Mutating an antibody Fv against an HTH dtxR-type protein

The target is an HTH dtxR-type domain-containing protein from unclassified Lachnospiraceae.

Target sequence: MKKKKSVEDYLKTVYILSKNKDVHGADIARAIGVSRPTVCVSLKALEEEGYILMDDAREVHLTEKGLQIAEETYERHNTLC

Starting Fv, numbered sequentially along each chain: VH: EVQLVESGGGLVQPKGSLKLSCAASGFIFSYNNMNWVRQAPGKGLEWVARINSKPHGYVTYYADSVKDRFTISRDDSQSMLYLQMNNLKTEDTAMYYCVRGFSKYWGQGTSVTVSS VL: DIQMTQSPASLSASVGETVTITCRASGNIDGDVAWFQQKQGKSPQLLVYNADDLADGVPSRFSGSGSGTQYSLKINSLQPEDFGSYYCQHGDEPPYTFGGGTKLEIK

Here is the predicted structure of the unmutated complex.
Amino acid sequence: MKKKKSVEDYLKTVYILSKNKDVHGADIARAIGVSRPTVCVSLKALEEEGYILMDDAREVHLTEKGLQIAEETYERHNTLC
Amino acid sequence: EVQLVESGGGLVQPKGSLKLSCAASGFIFSYNNMNWVRQAPGKGLEWVARINSKPHGYVTYYADSVKDRFTISRDDSQSMLYLQMNNLKTEDTAMYYCVRGFSKYWGQGTSVTVSS
Amino acid sequence: DIQMTQSPASLSASVGETVTITCRASGNIDGDVAWFQQKQGKSPQLLVYNADDLADGVPSRFSGSGSGTQYSLKINSLQPEDFGSYYCQHGDEPPYTFGGGTKLEIK
Repeated sequence: MKKKKSVEDYLKTVYILSKNKDVHGADIARAIGVSRPTVCVSLKALEEEGYILMDDAREVHLTEKGLQIAEETYERHNTLC
Repeated sequence: EVQLVESGGGLVQPKGSLKLSCAASGFIFSYNNMNWVRQAPGKGLEWVARINSKPHGYVTYYADSVKDRFTISRDDSQSMLYLQMNNLKTEDTAMYYCVRGFSKYWGQGTSVTVSS
Repeated sequence: DIQMTQSPASLSASVGETVTITCRASGNIDGDVAWFQQKQGKSPQLLVYNADDLADGVPSRFSGSGSGTQYSLKINSLQPEDFGSYYCQHGDEPPYTFGGGTKLEIK
């Protein structure tokens, strides 16, 4: 089972990146500092759990479920900081 | 399969108004940022406007050349993108393309001619 | 605002040649560059995104490169279907400007 911290990091990253650009695995890999294959495995798991949708253009989108977690994670960081 | 079909183009006089539509299908429209890009006859591509997806609060952006005259909008329930064009100028004459995100999927375009 | 300066504006080449088209950004765009091909009378088609990622279905003779402010599209072994217009676009922050275009013609 994937650790909750890793899930929250991925979803927050997608949330931040998608404000100004279309998000692909390569963008997430650069932002988090991990390899593209590692991101690919993690994104597949996140999609299976319903947090993201990867579309036919290989773009990564938050579902409503994923967005809720991403927003909560983002707000928690801002409040504590 | 992803489809983007623009409509609403035509001939209009300077200072007139026109509303373009783009019907989208084959993807979850509400998750996608959408853009309008135009191309004047014999000229290059010019980005016109963007509206962000629902997760990002539908924030809008405009090129300086159209700011305060054009309004981008969307109706996620009908999977429609719009461009309201007011106070049209001859310089607005172009093919207008509906574009999903920044890159992959472009419509066939709808032609707008602003003739004095 | 970031401006994209694309060169050359036009280029003549023969089938089988290798050509390179460049775009220079007026500020750092951190690899957020896409390249498009447009045939006369058609909508643009994506070739490359994120500076060096090839879009699905695009032949491997196309490649992108660059970093910072300088970016290139290279076409190896030109085919008859490669003639047309090419554009770069940055996606870093609004306005998402295009380069001025390169018309690639058969010699």

All structures and binding effects here come from computation, not measurement.

What does VH Y31D do? This CDR-H1 tyrosine lies against target L53, H61 and T63, and its backbone hydrogen-bonds to H61.

Result: It is expected to reduce affinity. The variant cannot be placed reliably, but a small, charged aspartate probably cannot replace the ring's broad contact.

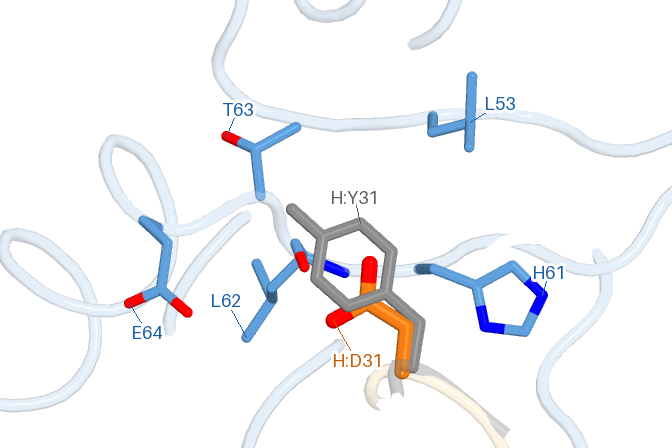
VH Y31D, overlaid on the earlier pose near target L53, H61 and T63, with the old side chain gray, the new one orange and target residues blue. These views use one predicted model apiece and draw its polar contacts as dashes; the discussion ignores those that don't recur across predictions.

What about VH N33D, also in CDR-H1? The asparagine only grazes target S18, K21 and D22.

Result: The mutation is predicted to be strongly deleterious, and the binding pose is uncertain. Repulsion from target D22 is a plausible cause.

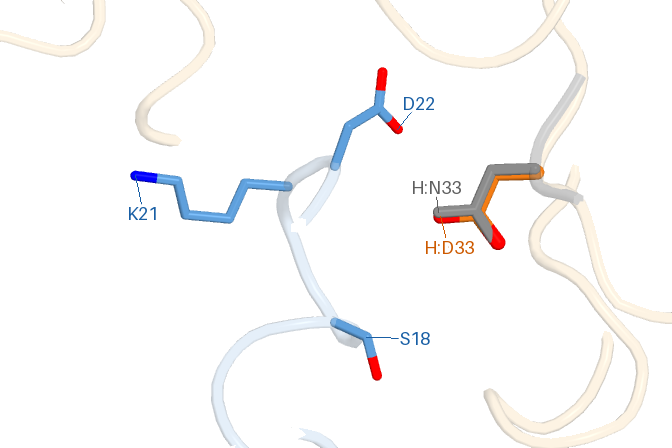
VH N33D, overlaid on the earlier pose beside target S18, K21 and D22.

How does VL Y49S/Y96M fare? Framework Y49 rests on target H24, while Y96 in CDR-L3 brushes target N20.

Result: Lower affinity is expected, and no dependable pose emerges. Losing the ring against H24 may matter, though either mutation could be responsible.

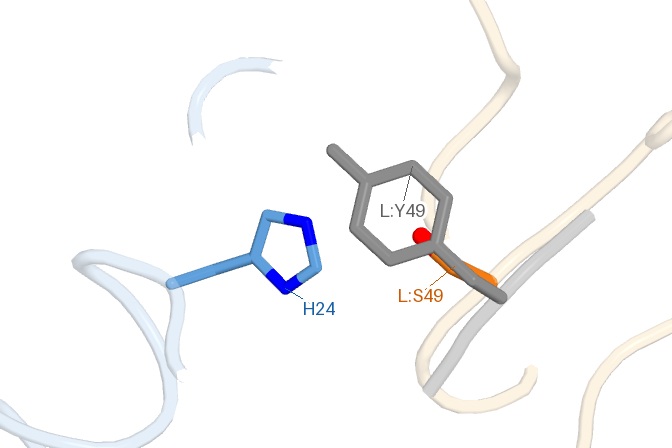
VL Y49S, overlaid on the earlier pose next to target H24.

What happens with VH P55I? This CDR-H2 proline makes only slight contact with target L67.

Result: It is expected to enhance affinity and becomes the running best. Isoleucine packs against target L62 and L67, probably burying more of their nonpolar surface. VH N33 and R50 also gain hydrogen bonds to the target backbone, while VH F102 stops packing against target D22.

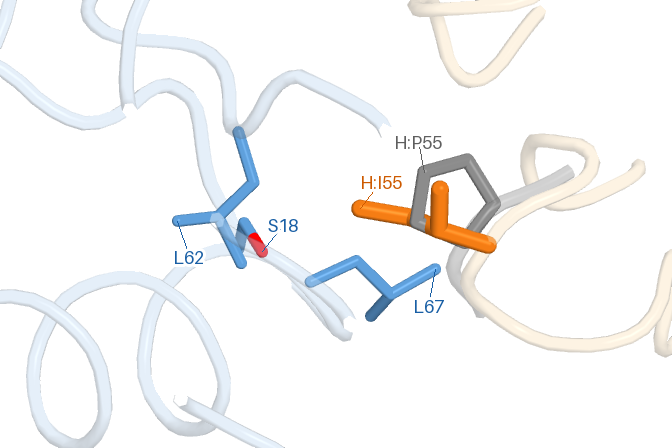
VH P55I with target S18, L62 and L67.

What is the effect of VH N32W/Y105K? N32 in CDR-H1 skims target E59 and H61, and Y105 in CDR-H3 hydrogen-bonds to target D56.

Result: A large drop in affinity is predicted, with no trustworthy pose. Tryptophan may crowd the interface, and lysine may be a poor substitute for tyrosine despite the nearby acid; their effects cannot be separated.

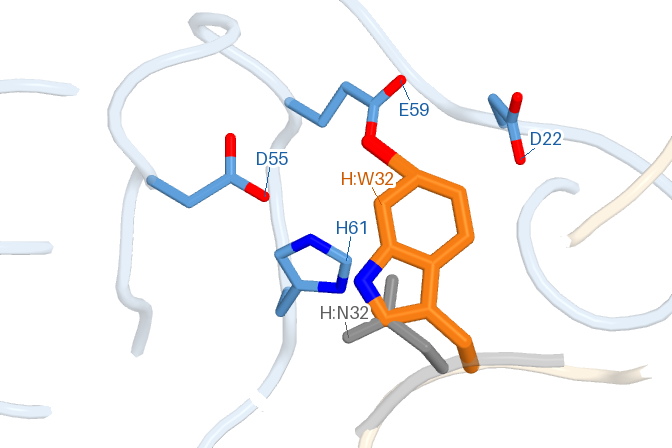
VH N32W with target D22, D55, E59 and H61.

What does VH I55V/H56Y do in CDR-H2? I55 contacts the two target leucines. H56 lies against target Y15, S18 and K19, hydrogen-bonding to S18 and the K19 backbone.

Result: The pair is predicted to be deleterious. Valine still reaches both leucines. Tyrosine keeps S18 and adds L62 but loses Y15 and K19, and the backbone bonds made by VH N33 and R50 disappear. These losses may outweigh a new salt bridge from VH R50 to target D22.

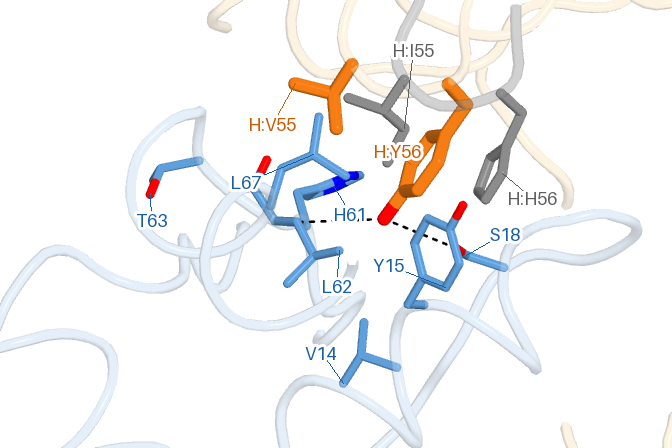
VH I55V/H56Y with target Y15, S18, L62 and L67.

How about VH G101H/S103D? Both CDR-H3 residues sit at the edge of target D22.

Result: This variant is expected to reduce affinity. Histidine gains no real contact, and aspartate makes no lasting one. Added bulk or negative charge near D22 could be the cause.

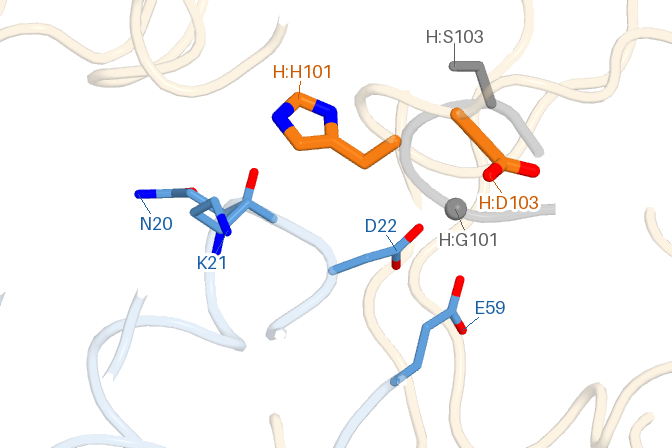
VH G101H/S103D near target N20, K21, D22 and E59.

What follows from VH Y105E alone? The tyrosine hydrogen-bonds to target D56.

Result: The prediction is deleterious. Glutamate puts a negative charge close to D56, probably trading a hydrogen bond for repulsion.

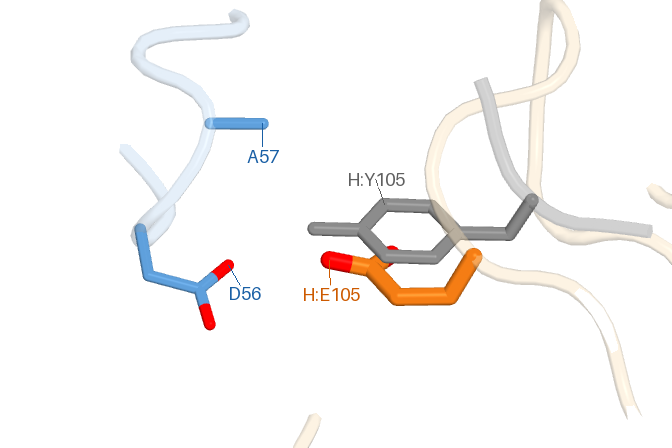
VH Y105E beside target D56 and A57.

What happens when VH F102G joins VL G31K? F102 in CDR-H3 hydrogen-bonds to target D22 through its backbone, and G31 in CDR-L1 has no stable target contact.

Result: Affinity is expected to rise, and both mutations enter the running best. Glycine keeps the backbone bond, while lysine only grazes target R30. VH N33 now hydrogen-bonds to D22 and VH R50 forms a salt bridge with it. VH Y61 bonds to the target K19 backbone, as VH N33, R50 and H56 lose their bonds to the target backbone. Removing the ring may let polar groups gather around D22, though neither mutation is tested alone.

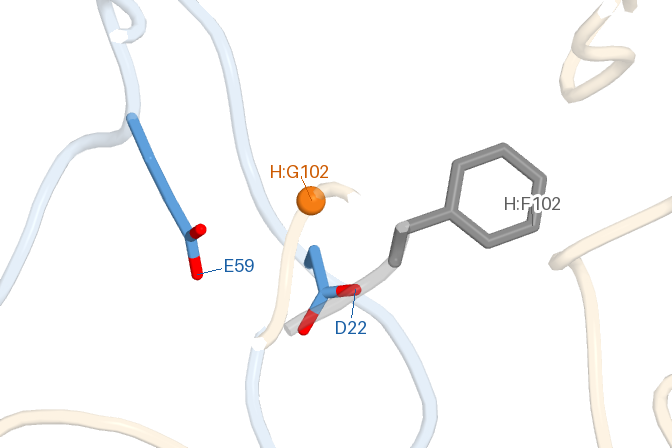
VH F102G near target D22 and E59, with the old binder overlaid on the new pose.

What does VH R50E do? This CDR-H2 arginine pairs with target D22.

Result: It is expected to reduce affinity sharply, and the pose becomes uncertain. Reversing the charge presumably turns a salt bridge into repulsion.

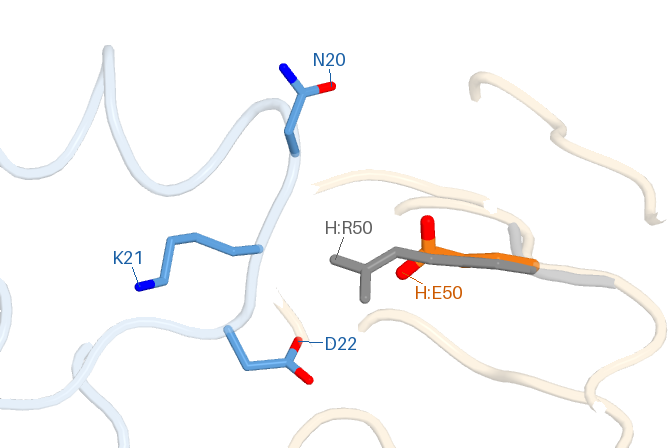
VH R50E, overlaid on the earlier pose near target N20, K21 and D22.

How does VH H56Y fare alongside VL A55D? H56 contacts target Y15, S18 and K19, with a hydrogen bond to S18. A55 in CDR-L2 has no settled target contact.

Result: The pair is predicted to be beneficial and joins the running best. Tyrosine keeps the S18 bond and packs against target S18 and L62, while VH I55 shifts from L62 toward E64. The aspartate makes no steady contact. H56Y was predicted to be deleterious when paired with I55V, so its value may depend on isoleucine beside it, the intervening mutations or VL D55.

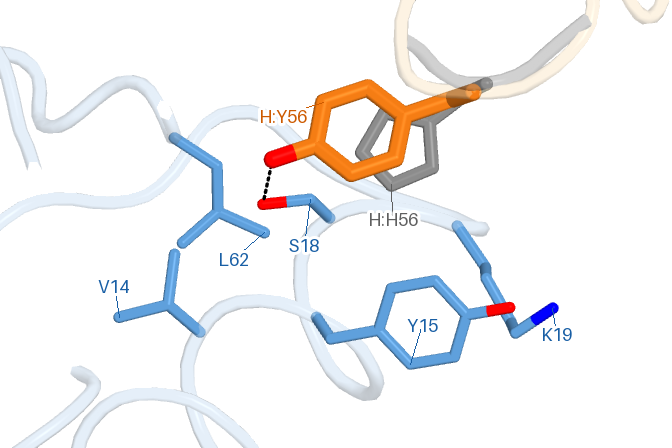
VH H56Y with target Y15, S18, K19 and L62.

What about VH I28L with VL D92L? I28 in CDR-H1 now just brushes target L53, and D92 in CDR-L3 grazes target N20 and K21.

Result: This variant is expected to enhance affinity and takes over as the running best. Both leucines keep the same faint contacts, which leave the gain unexplained.

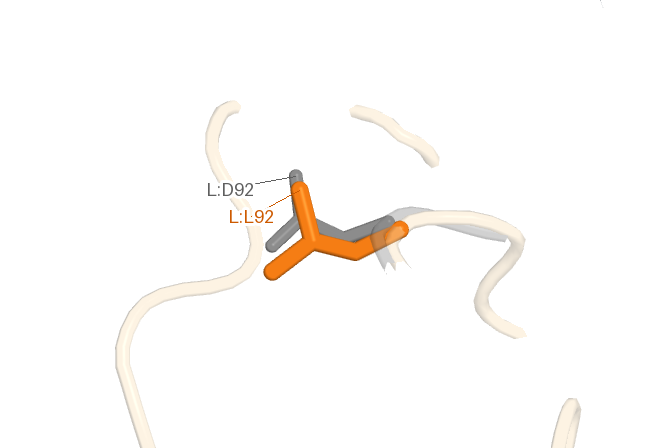
VL D92L, with no target residue close enough to be drawn.

What comes of VH N33S with VL Y96F? N33 hydrogen-bonds to target D22, and Y96 to the backbone of target N20.

Result: The combination is predicted to be neutral, and the running best stands. Serine preserves the D22 bond, while phenylalanine lacks the hydroxyl for N20. New CDR-H2 contacts with target Y15, K19 and K21 may compensate.

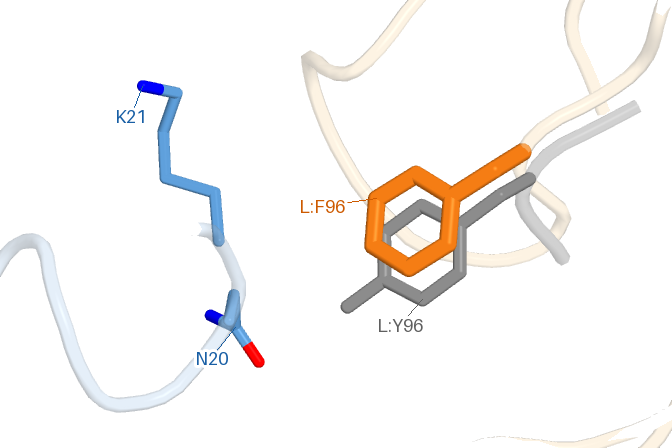
VL Y96F beside target N20 and K21.

What does VH G102Y do? The glycine backbone hydrogen-bonds to target D22 and E59.

Result: Weaker binding is predicted. Tyrosine keeps the D22 bond and packs against that residue, but loses E59. Together with F102G, this suggests that a ring hinders the loop's fit.

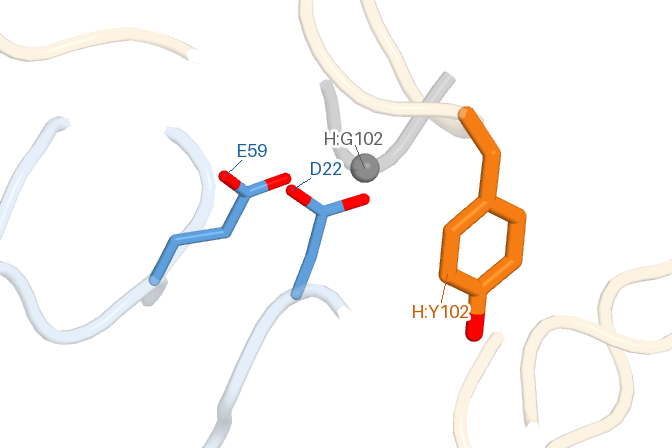
VH G102Y with target D22 and E59.

How does VL G91Q/Y96D fare in CDR-L3? G91 lightly touches target N20 and K21, and Y96 bonds to the N20 backbone.

Result: The pair is predicted to be deleterious, despite a new salt bridge from VL D32 to target R30. Glutamine only skims K21, and aspartate holds no contact. Since losing the hydroxyl was tolerated in the Y96F variant, the lost ring, added charge or bulk at VL 91 are likelier causes.

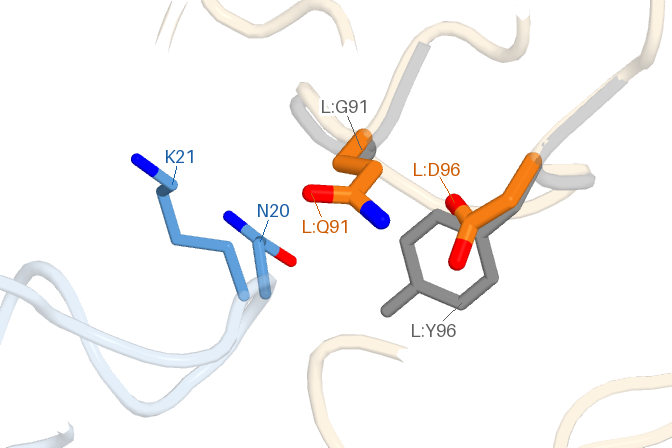
VL G91Q/Y96D near target N20 and K21.

The overall best carries VH I28L/P55I/H56Y/F102G and VL G31K/A55D/D92L. It has a confidently modelled interface and is expected to bind far better than the starting Fv.

Final sequence: VH: EVQLVESGGGLVQPKGSLKLSCAASGFLFSYNNMNWVRQAPGKGLEWVARINSKIYGYVTYYADSVKDRFTISRDDSQSMLYLQMNNLKTEDTAMYYCVRGGSKYWGQGTSVTVSS VL: DIQMTQSPASLSASVGETVTITCRASGNIDKDVAWFQQKQGKSPQLLVYNADDLDDGVPSRFSGSGSGTQYSLKINSLQPEDFGSYYCQHGLEPPYTFGGGTKLEIK

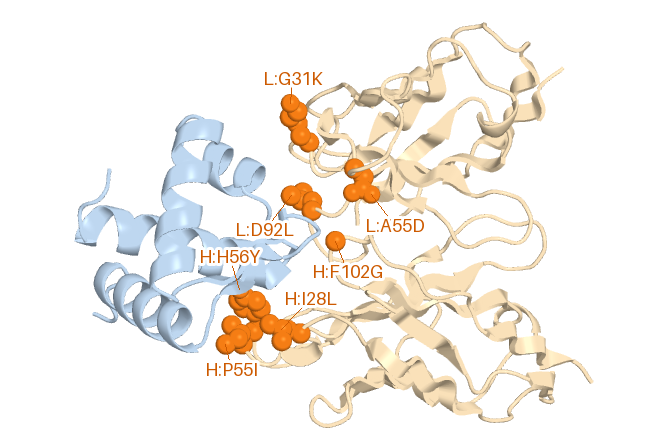
The final complex, with the target pale blue, the binder pale orange and side chains that differ from the start as orange spheres.

What does this target want from a binder? Around target D22, the predictions favor arginine at VH 50, a small neutral hydrogen-bonding residue at VH 33, and glycine at VH 102, whose backbone also reaches E59. Near target S18, L62 and L67, they favor isoleucine at VH 55 and, in the final context, tyrosine at VH 56.

They also favor keeping tyrosine at VH 31 against target L53 and H61, and at VH 105 against D56. Paired mutations give weaker support for rings at VL 49 and 96. Salt bridges from VH R100 to target D55 and D56, VL D32 to K21, and VL D53 to R36 persist in the final model but are untested by mutation.

The predictions disfavor acids at VH 31, 33, 50 and 105, especially those facing target D22 or D56, and a bulky ring at VH 102.